The target is an alpha fucosidase A-like C-terminal domain-containing protein from Actinomycetes, with this sequence: MLLQSHLGTIDVLPALPGAWEDGSVDGLKARGAFTVGATWRAGDPTEIRLTSAKGGKAVLRHEAFRGEVRVYRDNGRPAGFSTDGDALRLPTRAGVTYRIVPQG

We start from this 85-residue minibinder: HNGETEEEKIARLLAEFKDDFEIFASLSPDDLEDAVEDAVDGWKPFGMSEELAERLIKLDKKKFIEALKEEFNKLLDKYLEAISQ

The site is a patch of strands and loops rich in positive charge. Acidic residues on the binder's first two helices meet the target's Lys57, Arg73, Arg77 and Arg93, while binder Ile23 lies against target Gly80, Phe81, Ser82 and Pro91. Every structure and change in binding here is computed, not measured. Each design mutates the best binder so far, which we call the incumbent.

## Design 1: E37D + D38R

We begin on helix 2. Glu37 pairs with target Arg93, while Asp38 pairs with target Arg73 and hydrogen-bonds to Tyr98 and the Thr92 backbone. Introducing these mutations is predicted to lower binding. No reliable pose emerges, but an arginine facing Arg73 plausibly turns attraction into repulsion.

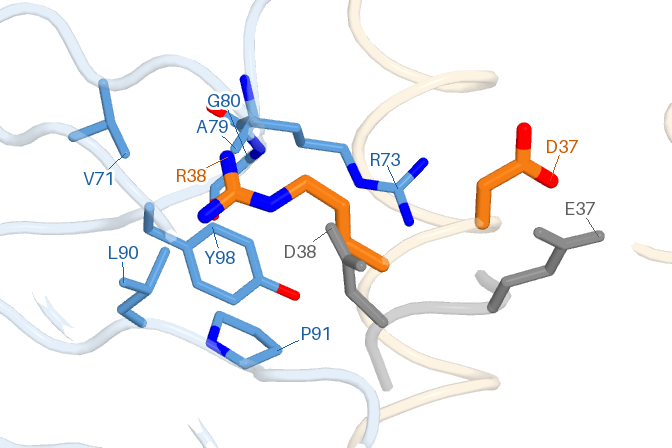
E37D + D38R overlaid on the earlier pose near target Arg73 and Tyr98, with old side chains gray, new ones orange and target residues blue. These views use one predicted model apiece and draw its polar contacts as dashes; the text follows the consensus of the predictions, so the two can differ.

## Design 2: D19I + D31M + D38E + D41P

These aspartates engage target Lys57, Arg77, Arg73 and Ala94, respectively. Once they are replaced, the binder is expected to grip more loosely than the incumbent. Its placement is uncertain. It has shed negative charge, and proline may also distort helix 2.

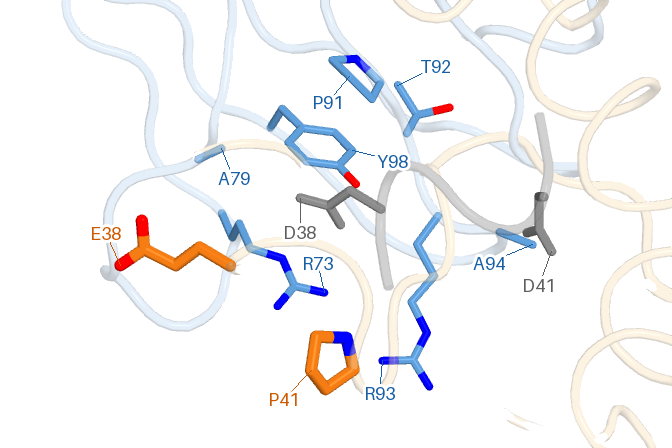
D38E + D41P overlaid on the earlier pose near target Arg73 and Ala94.

## Design 3: E16R + L27P + D34S + E37R

Glu16 and Leu27 touch target Lys57 and Gly80, and Asp34 and Glu37 pair with the target's arginines. For predicted binding, this set is detrimental. We get no dependable structure, though adding arginines and removing acids probably suits this positive surface poorly.

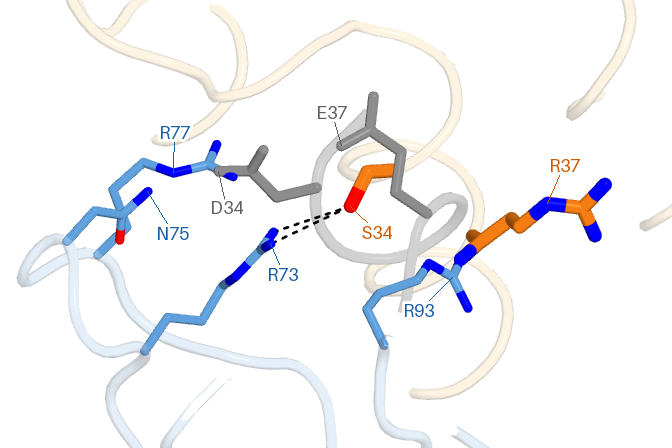
D34S + E37R beside target Arg73, Arg77 and Arg93.

## Design 4: L13H + I23S + P29M + E37F

Leu13 and Pro29 have no lasting contacts, Ile23 sits against target Phe81 and Pro91, and Glu37 pairs with target Arg93. Introducing these mutations lowers modelled binding. The pose is unresolved, but a small, polar serine may leave Ile23's patch uncovered.

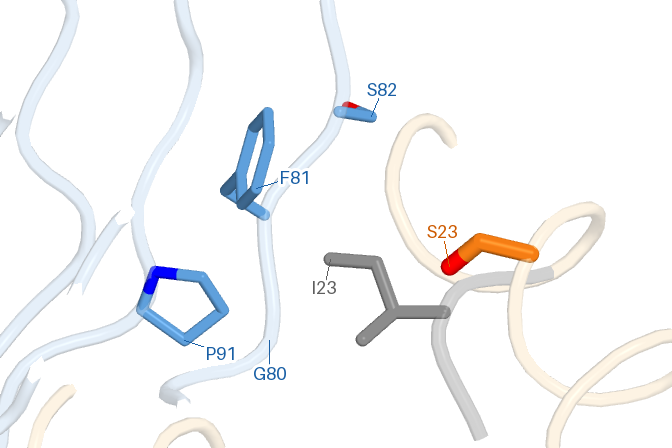
I23S overlaid on the earlier pose near target Phe81 and Pro91.

## Design 5: I23D + E37L

Here only Ile23, by target Phe81, and Glu37, by target Arg93, change. The computed grip is looser than the incumbent's. No clear pose is found. Putting a charge against a largely nonpolar patch is a likely cost, as is giving up a salt bridge.

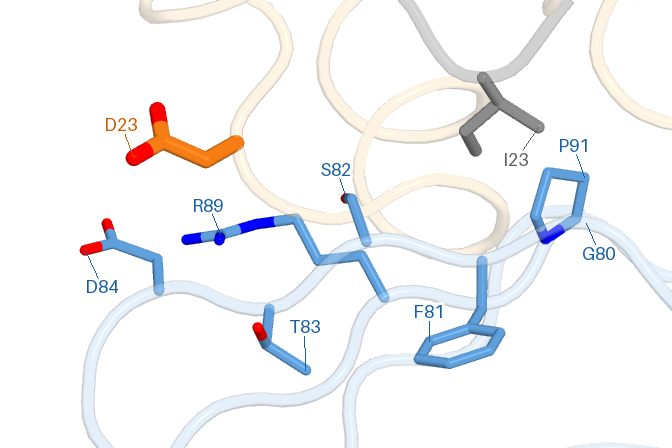
I23D overlaid on the earlier pose near target Gly80, Phe81 and Pro91.

## Design 6: F21I + D38E

Phe21, on helix 1, has no regular partner on the target, while Asp38 nestles among target Arg73, Pro91, Thr92 and Tyr98. For predicted binding, the pair is beneficial, and this becomes the incumbent.

Glu38 keeps the bonds to Arg73 and Tyr98 and reaches target Arg93, but gives up the backbone bond to Thr92. Binder Asp34 trades its Arg73 salt bridge for Arg93, and Asp19 loses its bridge to target Lys57. Ile21 stays off the interface. The gain could reflect the longer acid or altered packing within the binder.

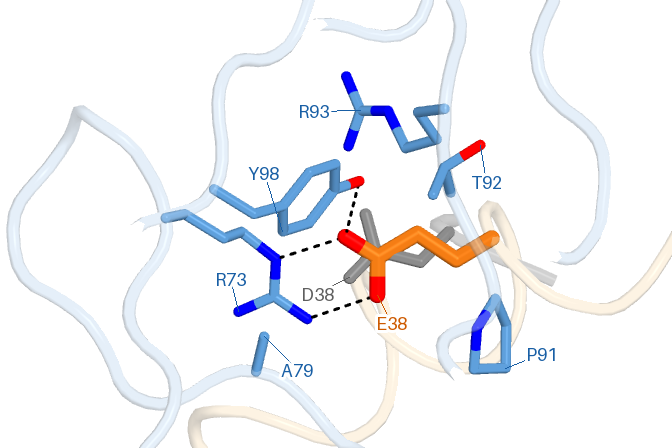
D38E among target Arg73, Thr92, Arg93 and Tyr98.

## Design 7: I23D + L27H

Ile23 and the loop residue Leu27 both rest against target Gly80. Introducing these mutations is predicted to lower binding sharply. There is no trustworthy pose, but polar replacements presumably cover this surface less well than the aliphatic pair.

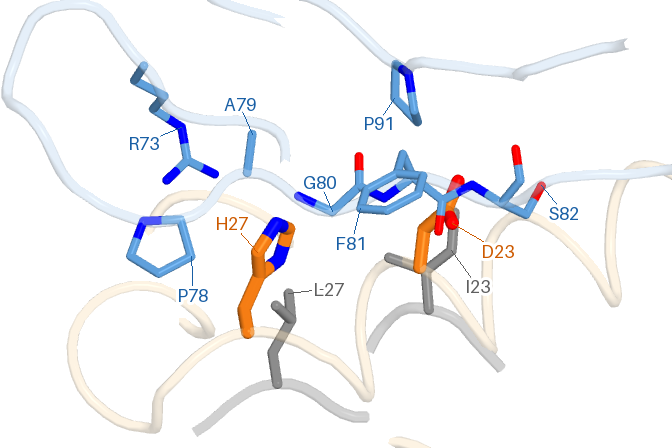
I23D + L27H overlaid on the earlier pose near target Gly80 and Phe81.

## Design 8: D20W + I23V + E37D + A39W

Asp20 and Glu37 pair with target Lys57 and Arg93. Ile23 leans on target Pro91, which Ala39 only grazes. Once these change, the binder is expected to grip far more loosely. The tryptophans may crowd the interface, although the geometry is too uncertain to tell.

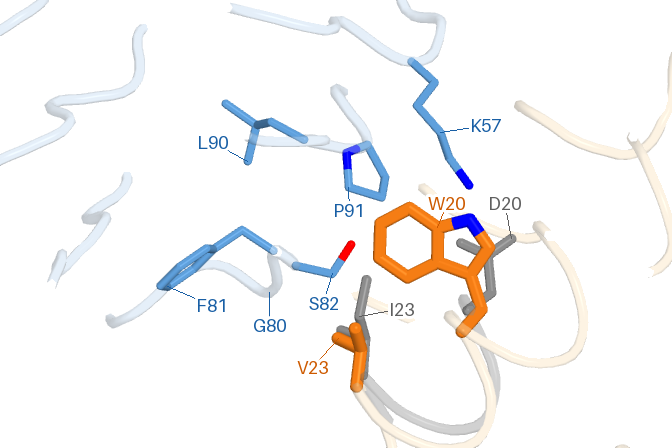
D20W + I23V overlaid on the earlier pose near target Lys57 and Pro91.

## Design 9: D19N + D20W

On helix 1, Asp19 hydrogen-bonds to target Ser82 and Asp20 pairs with target Lys57. For modelled binding, this change is strongly detrimental. The binder cannot be placed reliably, and I suspect the loss of acids beside Lys57.

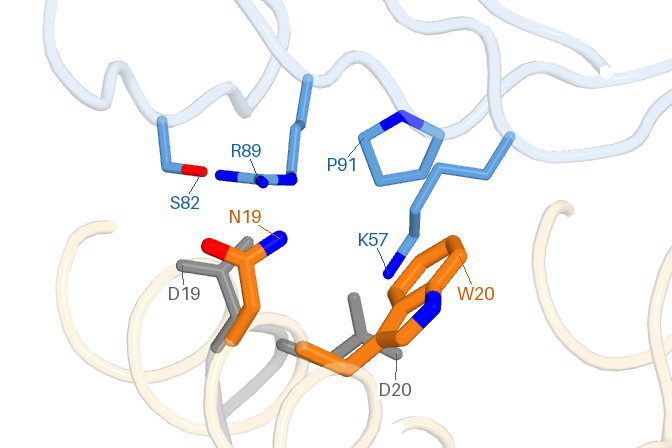
D19N + D20W overlaid on the earlier pose near target Lys57 and Ser82.

## Design 10: D19Y + D31M

Again we change Asp19, the partner of target Ser82, now with Asp31, which pairs with target Arg77. Introducing both greatly lowers predicted binding. No convincing pose appears, but weaker charge complementarity would fit.

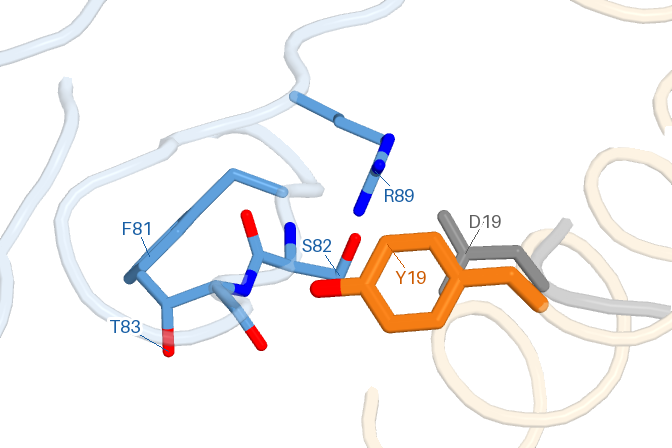
D19Y overlaid on the earlier pose near target Ser82 and Arg89.

## Design 11: I23L + E38Y

Ile23 and Glu38 both touch target Pro91, and Glu38 also bonds to target Arg73 and Tyr98. Once they are mutated, the computed grip is much looser. The new contacts are unknown. Tyrosine cannot supply the salt bridge, and leucine's different branching may matter too.

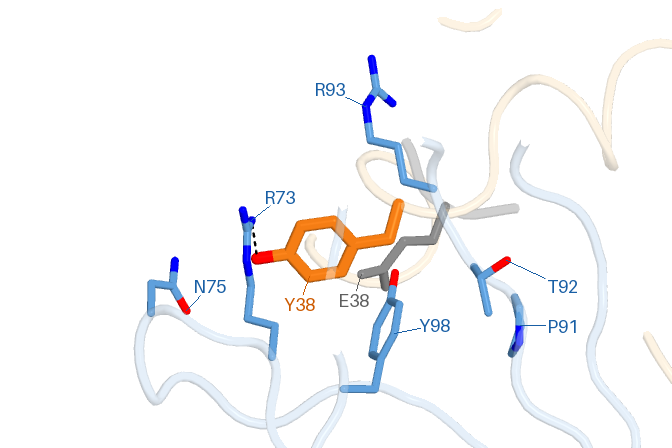
E38Y beside target Arg73, Pro91 and Tyr98.

## Design 12: S26I + E38D

Ser26, at the end of helix 1, has no persistent contact, while Glu38 holds target Arg73 and Tyr98. For predicted binding, this pair is highly detrimental, and the pose is undetermined. Aspartate made those same bonds in the starting binder, so the trouble may lie with Ile26 or the combination.

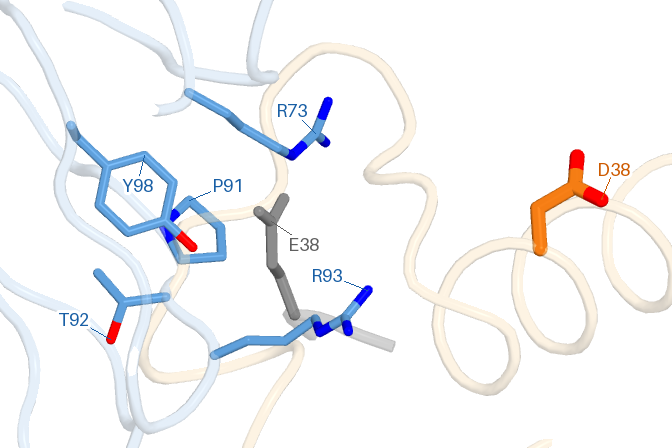
E38D overlaid on the earlier pose near target Arg73 and Tyr98.

## Design 13: E37Y + P45E

Glu37 forms a salt bridge with target Arg93, and Pro45, further along helix 2, has no stable contact. Introducing these mutations is predicted to raise binding, so both carry forward.

Tyr37 lies against Arg93, and binder Asp34 switches its salt bridge from Arg93 back to target Arg73. Glu45 stays off the interface. An aromatic ring can suit arginine's flat, charged group, and removing proline may steady the helix, but we cannot separate the two.

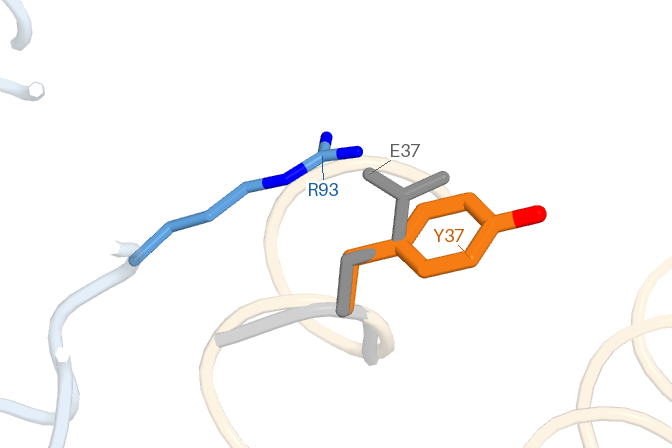
E37Y beside target Arg93.

## Design 14: I23F + Y37L + D41E + S84N

Ile23 touches target Phe81, and Tyr37 touches target Arg93. Binder Asp41 and Ser84 have no consistent contacts in this incumbent. Once all four change, we expect a far looser grip. The pose is unclear, though phenylalanine may be too bulky for Ile23's place.

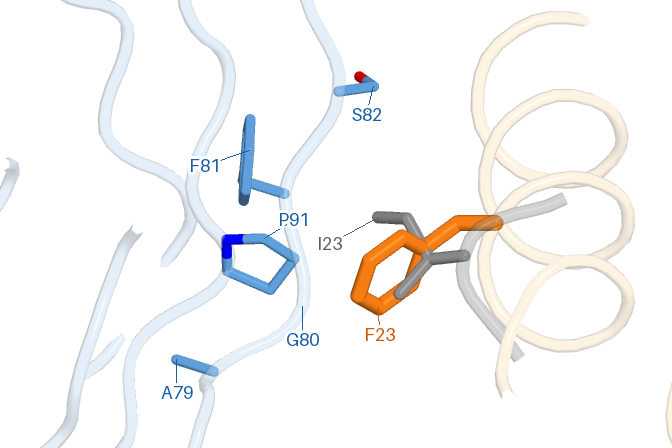
I23F overlaid on the earlier pose near target Phe81 and Pro91.

## Design 15: S28D + D31M

The loop's Ser28 brushes target Arg77, while Asp31 pairs with that arginine and touches target Pro78. For computed binding, these mutations are detrimental. Met31 still meets Pro78 but loses the salt bridge, a likely cost. Asp28 does not take over, and binder Leu27 comes away from target Gly80, although Glu16 settles against target Lys57.

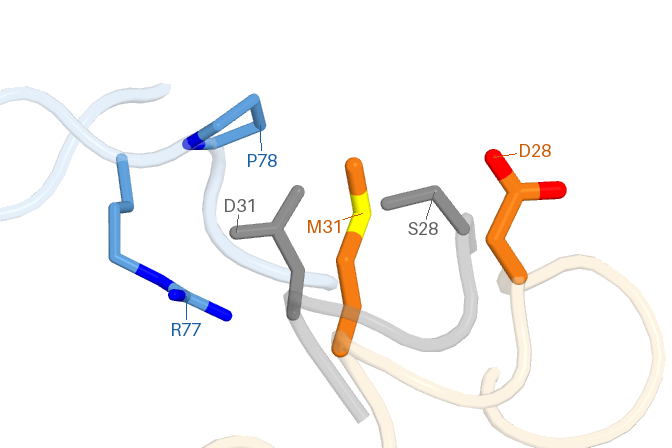
S28D + D31M beside target Arg77 and Pro78.

## Design 16: D20S + E38V

Asp20 and Glu38 tie their helices to target Lys57 and Arg73, respectively. Introducing these mutations lowers predicted binding steeply. We have no firm pose, but neither neutral replacement can form a salt bridge, which probably loosens both helices.

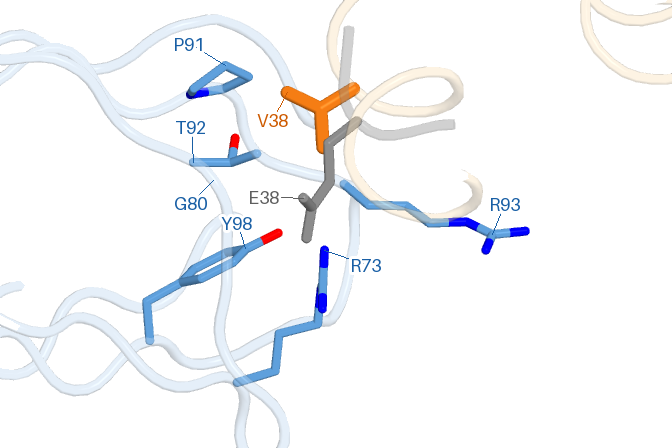
E38V overlaid on the earlier pose near target Arg73 and Tyr98.

## Design 17: N2P + E16H + E38D + E66K

Binder Asn2 and Glu66 lack steady contacts, Glu16 just skims target Lys57, and Glu38 bonds to target Arg73 and Tyr98. Once these mutations are made, the binder is predicted to grip far more tightly, and it becomes the incumbent.

His16 rests against Lys57, with a backbone hydrogen bond. Asp38 keeps Arg73 and Tyr98 and regains the backbone bond to target Thr92. Binder Asp30 and Asp34 pick up bonds to target Arg77, and Asp19 meets target Arg89. The shorter acid may seat helix 2 better here, but E38D also appeared in Design 12, which fared badly, so we cannot credit it alone.

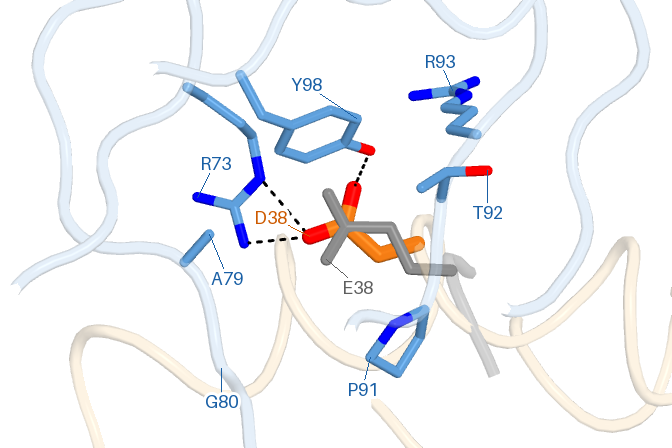
E38D among target Arg73, Pro91, Thr92 and Tyr98.

## Design 18: D34N + A39V

Asp34 bridges target Arg73 and Arg77, and Ala39 lightly touches target Pro91. For predicted binding, the pair is strongly detrimental. Asn34 stays against Arg73 without the salt bridges. Val39 presses on Pro91, while binder His16 and Asp19 lose target Lys57 and Arg89. The missing charge probably matters, and valine may also nudge helix 1 away.

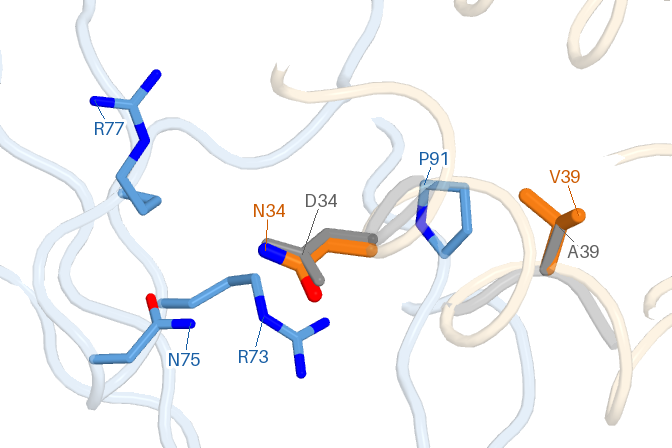
D34N + A39V beside target Arg73, Arg77 and Pro91.

## Design 19: K18M + I23M + Y37L + D41E

Lys18 has no lasting contact. Ile23 meets target Phe81, Tyr37 meets target Arg93, and Asp41 touches target Gly55 and bonds to the Ala94 backbone. Introducing this set greatly lowers modelled binding. Without a credible pose the cause stays open, though three contacting side chains change shape at once.

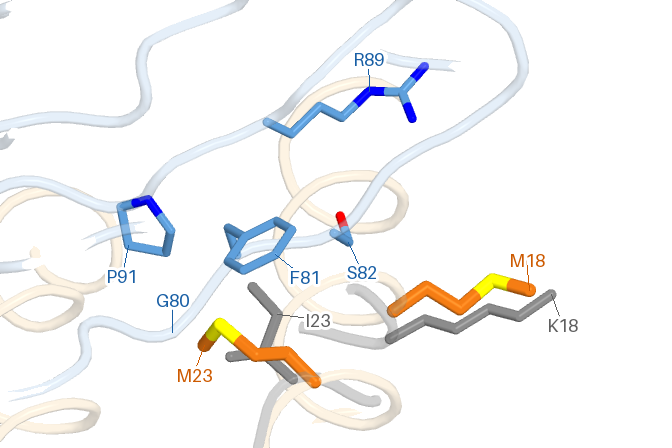
K18M + I23M overlaid on the earlier pose near target Phe81, Arg89 and Pro91.

## What the target wants

The best binder is Design 17, predicted to bind far better than the start. It carries N2P + E16H + F21I + E37Y + P45E + E66K, with position 38 back at aspartate.

Its sequence is: HPGETEEEKIARLLAHFKDDIEIFASLSPDDLEDAVYDAVDGWKEFGMSEELAERLIKLDKKKFIKALKEEFNKLLDKYLEAISQ

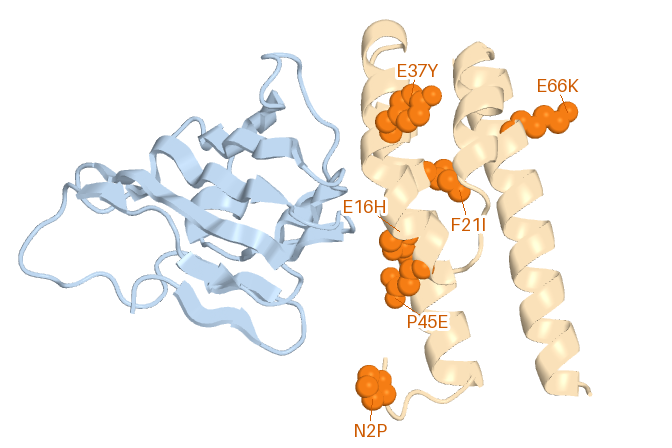
The final complex, with the target pale blue, the binder pale orange and side chains that differ from the start as orange spheres.

The predictions favor an acidic face around a small hydrophobic patch. On helix 1, Asp19 and Asp20 meet target Lys57. On helix 2, Asp31 and Asp34 pair with target Arg77, and Asp34 also reaches Arg73. Position 38 wants an acid for target Arg73 and Tyr98, with aspartate or glutamate serving depending on context, and Asp41 adds a bond to target Ala94.

Between the acidic groups, the predictions favor keeping Ile23 and Leu27 against the surface around target Gly80. Every design that replaces Ile23 loses ground, even with a similar side chain, although none changes it alone. At the edges, Tyr37 against target Arg93 and His16 against target Lys57 belong to improved designs, so a basic residue need not always face an acid.

The models disfavor neutralizing or reversing the central acids, and putting polar or bulky residues at position 23. Because every design combines mutations, these preferences are firmer as an overall pattern than for any single substitution.